How does a protein grip a helical surface whose nonpolar patches, several made of nothing larger than alanine, lie among both acidic and basic side chains? A binder must cover those patches without burying an unpaired charge or bringing like charges together. Here the target is a bacterial ABATE domain-containing protein, possibly just one domain of it, and the binder is a nanobody. All structures and outcomes are computed, with binding judged from predicted interface quality and untested by experiment.

Target sequence: MNRTAKPPGGTLLVAPRRDLCLDFANTVSYRGGDPQESLHDFGELVRWCAANALLTADGCERALRWSDQHPEQAAAVFADAIAIREASYRIFFAIAARRVAEPRAVAVVNRALAAAPARRLLVRGNKGFGWQIDRDGFSAPALLAPVLWSAGDLMVSPDTIRLRHCSNQLCLWLFLDDSKNGSRRWCSMQACGNRAKAHRHYLRTRTA

Starting nanobody: EVQLVESGGGLVQAGGSLRLSCVASGIIIDGYPIAWYRQPPGNERDWVATIYNKLKIYADSVKGRFTVSRDNAKNTLYLQMNSLEPEDTATYYCWDYDSAIWGQGTLVTVSS

Structure prediction before any mutation:
Amino acid sequence: MNRTAKPPGGTLLVAPRRDLCLDFANTVSYRGGDPQESLHDFGELVRWCAANALLTADGCERALRWSDQHPEQAAAVFADAIAIREASYRIFFAIAARRVAEPRAVAVVNRALAAAPARRLLVRGNKGFGWQIDRDGFSAPALLAPVLWSAGDLMVSPDTIRLRHCSNQLCLWLFLDDSKNGSRRWCSMQACGNRAKAHRHYLRTRTA
Amino acid sequence: EVQLVESGGGLVQAGGSLRLSCVASGIIIDGYPIAWYRQPPGNERDWVATIYNKLKIYADSVKGRFTVSRDNAKNTLYLQMNSLEPEDTATYYCWDYDSAIWGQGTLVTVSS
Repeated sequence: MNRTAKPPGGTLLVAPRRDLCLDFANTVSYRGGDPQESLHDFGELVRWCAANALLTADGCERALRWSDQHPEQAAAVFADAIAIREASYRIFFAIAARRVAEPRAVAVVNRALAAAPARRLLVRGNKGFGWQIDRDGFSAPALLAPVLWSAGDLMVSPDTIRLRHCSNQLCLWLFLDDSKNGSRRWCSMQACGNRAKAHRHYLRTRTA
Repeated sequence: EVQLVESGGGLVQAGGSLRLSCVASGIIIDGYPIAWYRQPPGNERDWVATIYNKLKIYADSVKGRFTVSRDNAKNTLYLQMNSLEPEDTATYYCWDYDSAIWGQGTLVTVSS
């Protein structure tokens, strides 16, 4: 009689939102200007995962302890996650710009999907059904499985018609245009939309 | 055809230095993540360092001794190895994450 061993990376119930993959790609801001990195090491990656419900609080603590015990492996996992993020951004930026995604970038995502835990077990949770995943460890595909599923679901969806990058050339933030008539051109009016309006008004008042 | 060609390996005394090169053809390395790995004799390949734009990530065993860099005009990745130790003895490979292509490797032997 075998008792099922608890997976080292934990068990998670997830229902990833369609734009989760864009949130990961957007962990670098101002990509057209002076890019600002949000994720500098494995610990910050793991905390980002926990903040986005890719890890439970206990799973996050286990990942951080594991990284203290295996710092070289954790750094290699972080490097892999950055490679996945950058390939994902290039795909989504191409789609948003109405260009063909690079086959090499798609290949990165496909290899990561193949290495990720399978999406095969539905479980009823408090907020409806979710996918149960068991992680064998803390590899980048294991940590990012819900992100990779979100990317695949988005890429095959008609929702790609709503995928945009911010019109501010310094920003280039990725978003799904949720406006009624498909007219949204900035990541937010508070950040880039109002800045563009204020600058245009400023130029008008100074021309004489 | 995509190729990665490593060079600069050789025999060096402990405490010495070497600079490895990886020339890429058929792909552009500027703006893409690319890595150094090494395979000690009789062992599996171990990750050494990754470069992506300004981000440089190192294995703890080489941090402070090795520096990864690139020359975009020459489409070449570099690994500067200082304070070499016998345990750094390995065949060193470059790896392109996007294409999943390995170079053929360059042997580094560090003698006591």

Residues are numbered sequentially along each chain, not by an antibody convention. Every replacement is in the binder, and each variant is built on and compared with the current lead, initially the starting nanobody.

With p.Tyr58Lys/p.Tyr97Leu, predicted affinity decreases sharply. In the current lead, binder Tyr58 in CDR2 only grazes target Ala75, while Tyr97 in CDR3 rests on target Ala83 and makes a backbone hydrogen bond to Arg111. The variant cannot be placed reliably on the target. Leucine keeps the backbone bonding groups but lacks the broad ring, which may matter, although the new lysine could also be responsible.

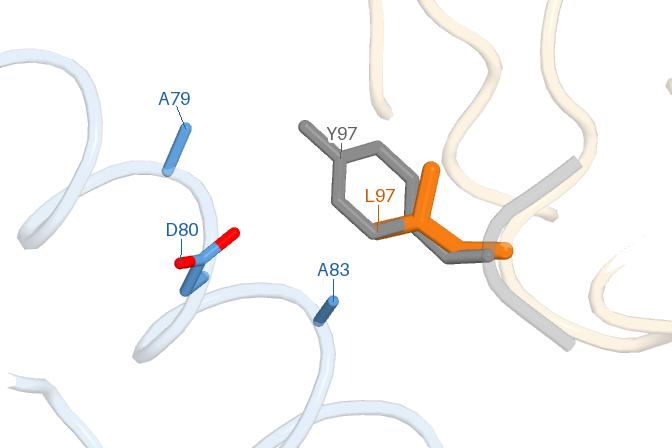
The p.Tyr97Leu replacement, laid onto the earlier pose near target Ala79, Asp80 and Ala83, with the old side chain gray, the new one orange and target residues blue. Only one of the repeated predictions is pictured each time, with dashes for its possible hydrogen bonds; some don't hold up in repeat predictions, and the text doesn't count them.

The pair p.Tyr32Phe/p.Asp96Tyr is expected to hurt badly. Binder Tyr32 in CDR1 lies against target Arg90 and hydrogen-bonds to Glu102, a bond that phenylalanine's side chain cannot make. Binder Asp96 has no consistent partner, but tyrosine there removes a charge and adds bulk to CDR3. No dependable pose emerges to separate these effects.

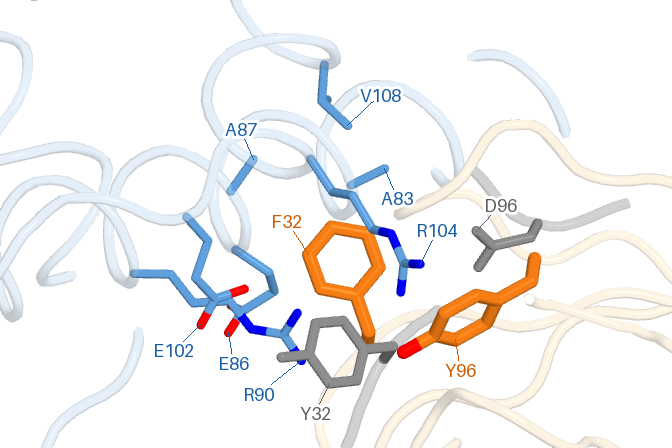
The p.Tyr32Phe/p.Asp96Tyr replacements, with target residues including Arg90, Glu102 and Arg104.

For p.Leu55Trp, the modelled interaction gets stronger. The leucine in CDR2 touches target Phe78 and Ile82, whereas the tryptophan spreads over the target's loop residues Val28, Pro35, Gln36 and Glu37. Binder Tyr52 leaves target Glu86 to hydrogen-bond with Glu37, binder Lys54 gains a hydrogen bond to the backbone of target Pro35, and binder Asp60 loses touch with target Pro71. The broad indole plausibly engages a loop surface that leucine does not cover. This variant becomes the current lead.

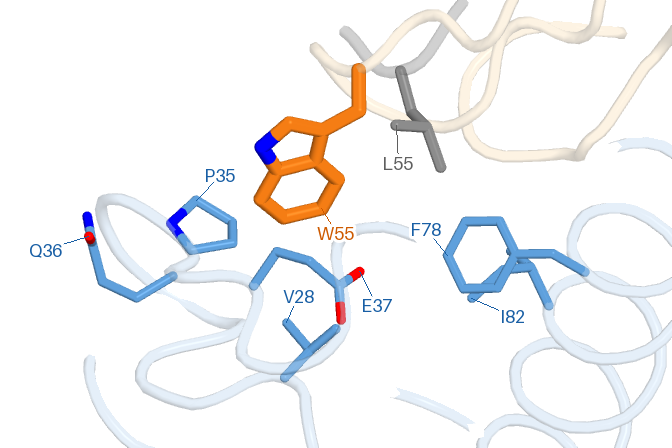
The p.Leu55Trp replacement among target Val28, Pro35, Gln36, Glu37, Phe78 and Ile82.

The combination p.Pro33Glu/p.Ser99Gln is predicted to be very harmful. Binder Pro33 sits against target Ala83 and Glu86, and binder Ser99 only brushes target Arg104 and Arg111. The variant's placement is uncertain, but a glutamate at 33 would bring a negative charge close to Glu86, which may be the larger problem.

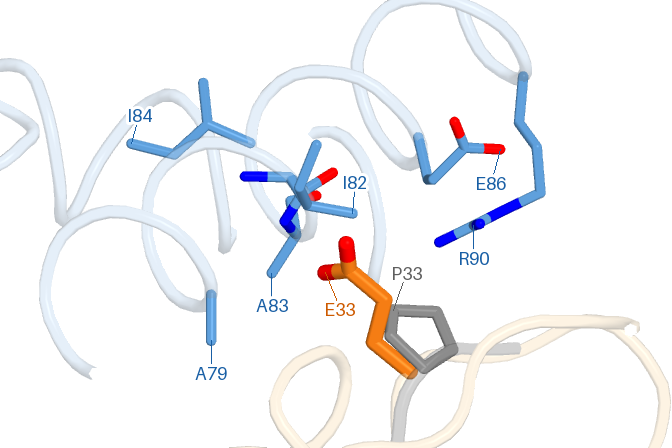
The p.Pro33Glu replacement, laid onto the earlier pose near target Ala83, Glu86 and Arg90.

Predicted affinity also decreases steeply with p.Gly31Gln/p.Thr50Tyr. Binder Gly31 makes no lasting contact, while Thr50 meets target Ala79. The variant has no trustworthy pose. A tyrosine may be too large for the space against the helix, or CDR1 may miss the flexibility of glycine.

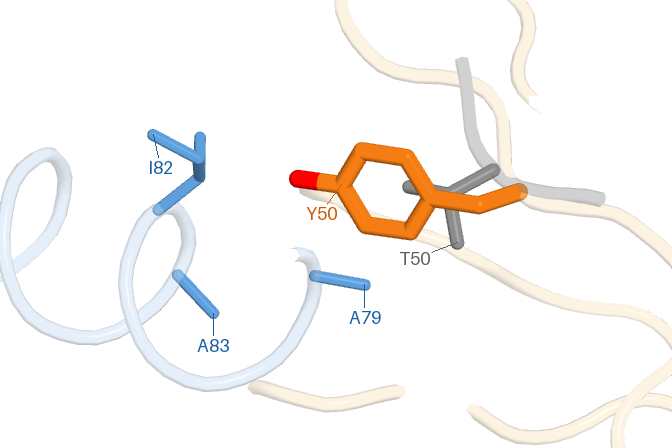
The p.Thr50Tyr replacement beside target Ala79, Ile82 and Ala83.

Under p.Ala59Asn/p.Ala100Thr, the modelled interaction gets much weaker. The binder's Ala59 touches target Glu72, and its Ala100 touches target Arg111. Both replacements add bulk and polarity where a methyl group meets the target, but with no reliable arrangement of the two proteins, crowding is only a guess.

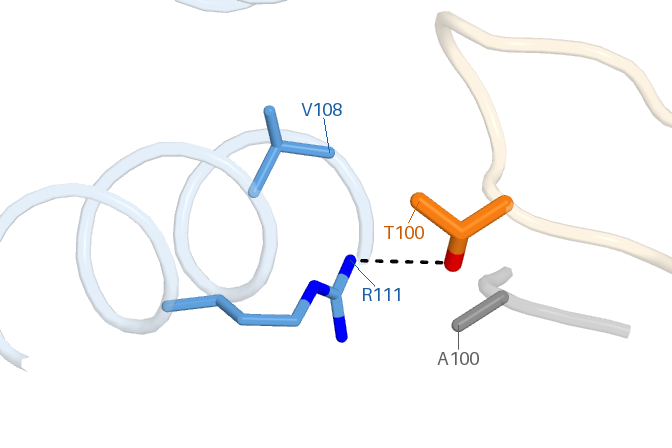
The p.Ala100Thr replacement near target Val108 and Arg111.

The variant p.Thr50Ser/p.Ser99Arg is expected to hurt severely. Serine removes a methyl group from binder position 50, which faces target Ala79, and arginine puts a positive charge at 99, near target Arg104 and Arg111. Lost nonpolar contact and repulsion are both plausible, though the model settles on no convincing pose.

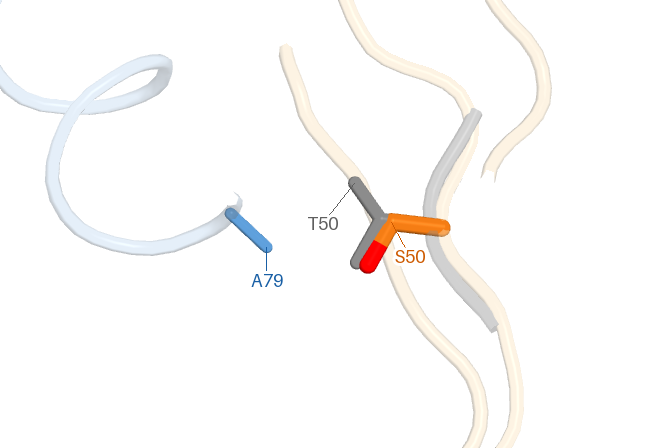
The p.Thr50Ser replacement, laid onto the earlier pose beside target Ala79.

With p.Tyr32Trp/p.Tyr97Asn, there is a large decrease in predicted affinity. Binder Tyr32 bridges target Arg90 and Glu102, and binder Tyr97 now covers target Ala79 as well as Ala83. Tryptophan changes the size and hydrogen-bonding geometry of one ring, and asparagine removes the other. The resulting complex is too uncertain to show which matters more.

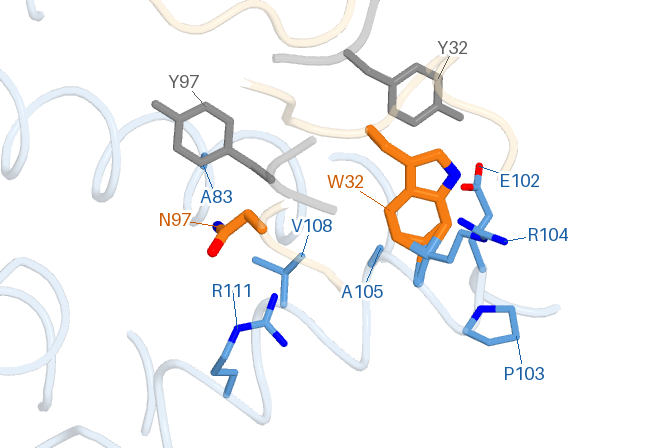
The p.Tyr32Trp/p.Tyr97Asn replacements, with target residues including Ala83, Glu102, Arg104 and Arg111.

The pair p.Pro33Val/p.Thr50Leu is predicted to be helpful. Binder Val33 keeps the proline's contacts with target Ala83 and Glu86, while Leu50 retains target Ala79 and also reaches Ile82. Binder Tyr52 regains contact with target Glu86, although binder Ile57 loses target Ala79. Aliphatic side chains of moderate size seem to fit this helix face, but neither replacement can take the credit alone. Both are carried forward in the current lead.

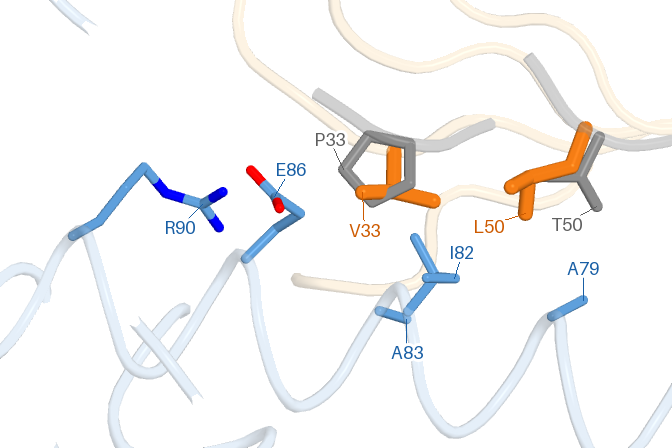
The p.Pro33Val/p.Thr50Leu replacements facing target Ala79, Ile82, Ala83 and Glu86.

For p.Gly31Arg/p.Tyr52Phe, the modelled interaction gets far weaker. Binder Arg31 makes a backbone hydrogen bond to target Arg90, which glycine only skims, and binder Gly26 gains one to target Arg104. Binder Phe52 still lies on target Ile82 and Glu86 but lacks the hydroxyl that bonds to Glu37. The binder's Leu50, Lys54 and Trp55 also lose contact with target Ile82, Pro35 and Val28, respectively. That hydroxyl may hold CDR2 in place, although an added arginine near Arg90 could also be costly.

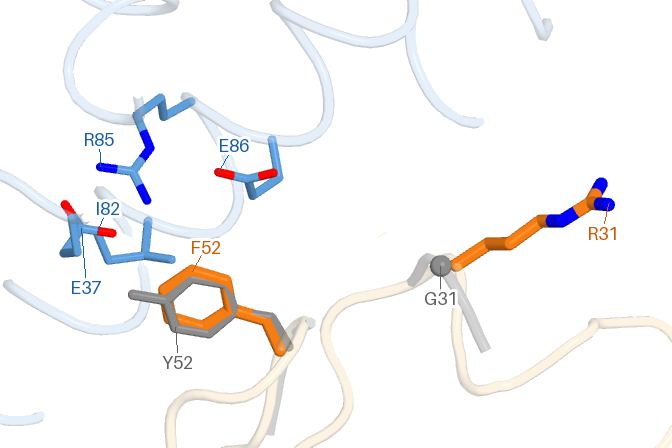
The p.Gly31Arg/p.Tyr52Phe variant near target Glu37, Ile82, Arg85 and Glu86.

Combining p.Tyr32Asn/p.Ala100Leu is expected to hurt considerably. Asparagine is probably too short to reproduce binder Tyr32's contacts with target Arg90 and Glu102, and leucine needs more room than binder Ala100 beside target Arg111. Both explanations are tentative, since no well-defined pose results.

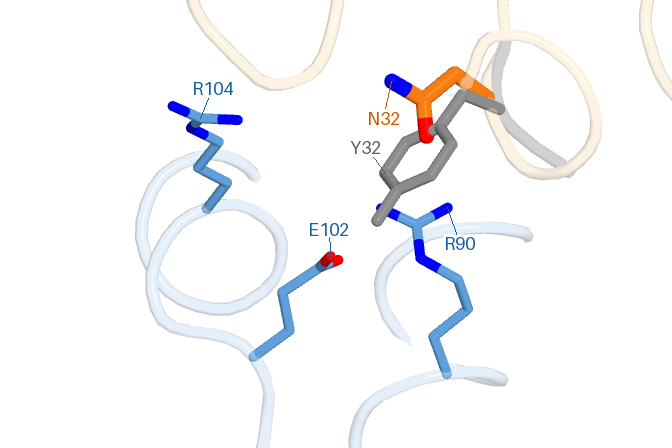
The p.Tyr32Asn replacement near target Arg90, Glu102 and Arg104.

With p.Ser99Arg alone, predicted affinity decreases greatly. The serine in CDR3 hardly reaches target Arg104, whereas the arginine presses against it, bringing two positive charges together. Binder Leu50 also slips away from target Ile82. Because this replacement is isolated, the loss belongs to it, and repulsion is the likely cause.

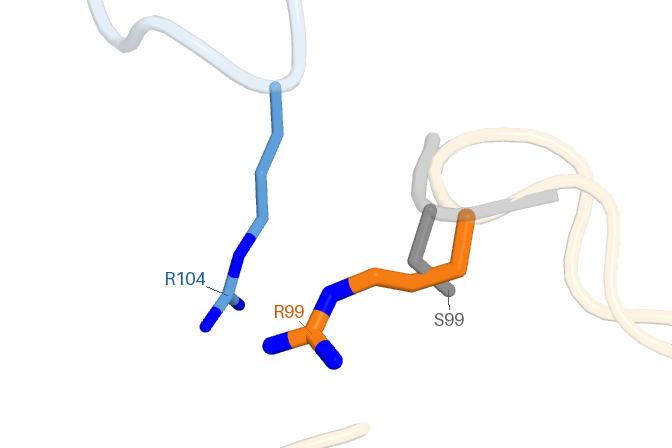
The p.Ser99Arg replacement beside target Arg104.

The variant p.Ile29Asp/p.Leu50Thr is predicted to be harmful. Binder position 29 has no regular partner before or after, while the return to Thr50 keeps target Ala79 but gives up Ile82. CDR1 gains backbone hydrogen bonds from Ile27 to target Arg104 and from Gly31 to target Arg90, and its Tyr32 now touches Arg104, yet these do not compensate. The result fits a preference for leucine at 50, with the aspartate's share unknown.

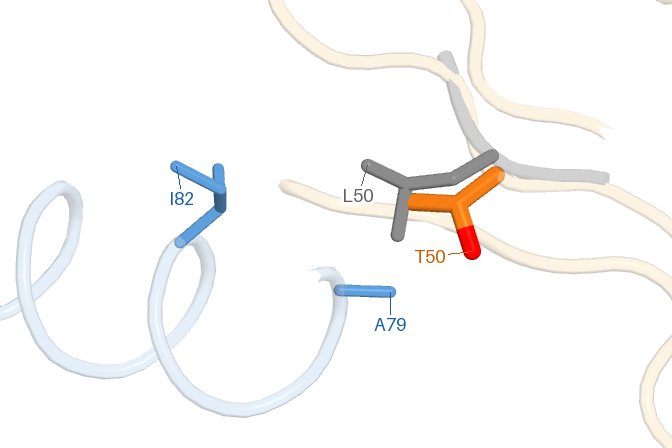
The p.Leu50Thr replacement facing target Ala79 and Ile82.

With p.Asn53Met/p.Ser99Glu, predicted affinity increases. Binder Asn53 scarcely meets target Pro35, but methionine settles against both Pro35 and Val28, a nonpolar side chain on a nonpolar patch. Binder Glu99 lies along target Arg104 and forms a salt bridge with it, and binder Tyr32 gains contact with the same arginine. Both replacements make chemical sense, though their contributions are not separated, and both join the current lead.

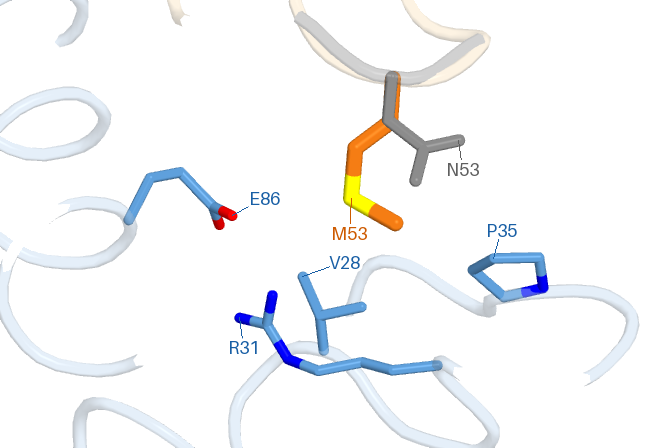
The p.Asn53Met replacement with target Val28, Arg31, Pro35 and Glu86.

The modelled interaction gets weaker with p.Ala59Ser/p.Tyr97Phe. Binder position 59 just grazes target Glu72 either way. Binder Phe97, like the tyrosine, covers target Ala79, Asp80 and Ala83 and keeps the backbone hydrogen bond to Arg111. These unchanged contacts do not explain the loss.

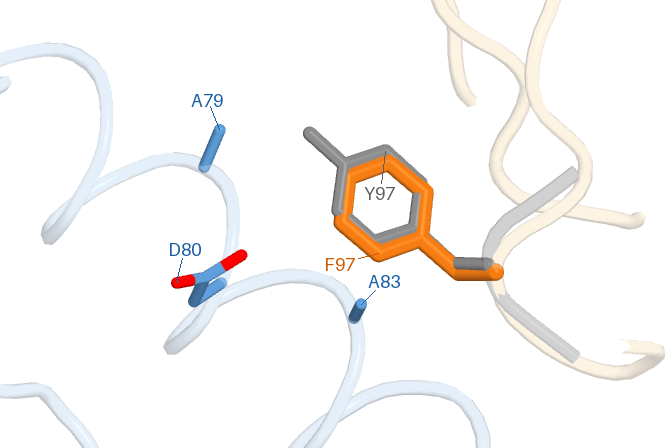
The p.Tyr97Phe replacement over target Ala79, Asp80 and Ala83.

The combination p.Tyr32Gln/p.Glu99Trp is expected to hurt. Binder Tyr32 touches target Arg90 and Arg104 and hydrogen-bonds to Glu102, while glutamine keeps none of these contacts. Binder Trp99 still rests on target Arg104 but cannot form a salt bridge, and binder Ile27 loses its contact with that arginine. Either replacement could account for the decrease.

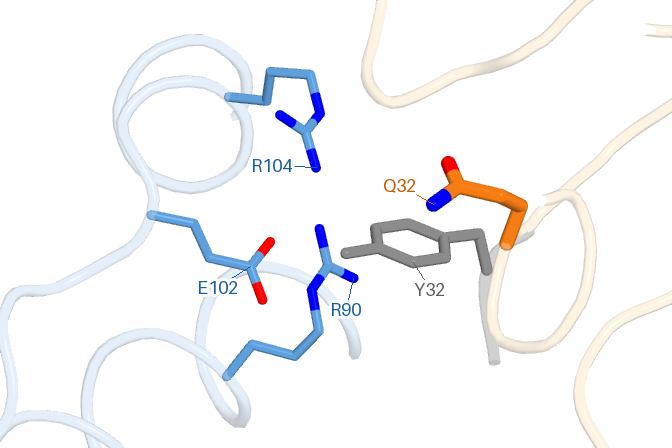
The p.Tyr32Gln replacement near target Arg90, Glu102 and Arg104.

For p.Tyr32Asp/p.Ile57Met, predicted affinity decreases by a wide margin. Binder Asp32 forms a salt bridge with target Arg104 but gives up the tyrosine's ring contacts and its hydrogen bond to Glu102. Binder Met57 touches target Phe78, as isoleucine does. The binder's Ile27, Met53 and Asp98 lose nonpolar contact with target Arg104, Val28 and Val108, respectively. A new salt bridge apparently cannot offset these losses.

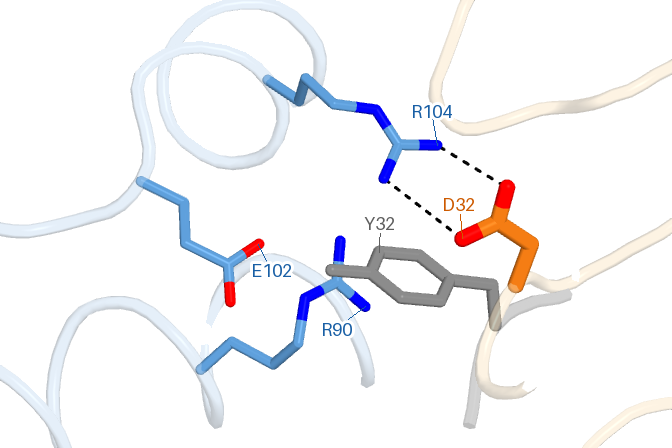
The p.Tyr32Asp replacement among target Arg90, Glu102 and Arg104.

The best design overall therefore carries p.Pro33Val/p.Thr50Leu/p.Asn53Met/p.Leu55Trp/p.Ser99Glu. Its modelled interaction is much stronger than that of the starting nanobody, and its interface is predicted with confidence.

Final nanobody: EVQLVESGGGLVQAGGSLRLSCVASGIIIDGYVIAWYRQPPGNERDWVALIYMKWKIYADSVKGRFTVSRDNAKNTLYLQMNSLEPEDTATYYCWDYDEAIWGQGTLVTVSS

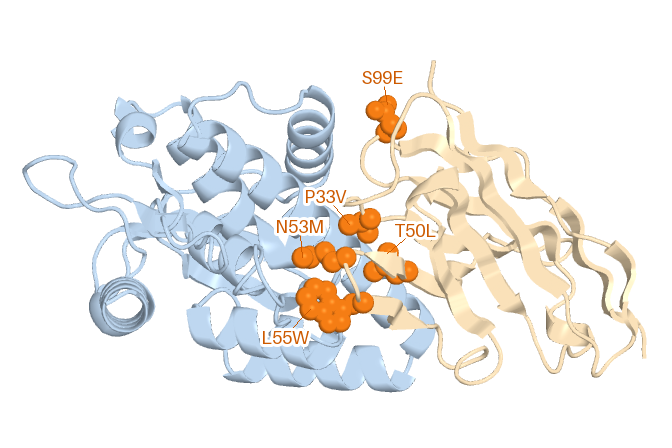
The whole final complex, with the target pale blue, the binder pale orange and side chains that differ from the start shown as orange spheres.

The predictions favor nonpolar cover for the target helix running from Ala75 to Ala83, supplied by the binder's Val33, Trp47, Leu50, Ile57 and Tyr97. Over the target's Val28 and its Pro35 to Glu37 loop, they favor binder Trp55, the one gain traced to a single replacement, with Met53 alongside and Lys54 paired with target Asp34. The target's Arg90 and Arg104 appear to suit an acidic CDR3, and the binder's Asp96, Asp98 and Glu99 all form salt bridges in this basic region.

The predictions also favor keeping binder tyrosines at 32 and 52, whose rings make contact while their hydroxyls reach target Glu102 and Glu37, as well as Tyr97 and the small Ala59 and Ala100. Every variant altering these residues lowers predicted affinity, though always with a second replacement present. The clearest thing to avoid is arginine at binder position 99, beside target Arg104. With less certainty, the predictions also disfavor an acid at 33, near target Glu86, and either a very small or a bulky aromatic side chain at 50.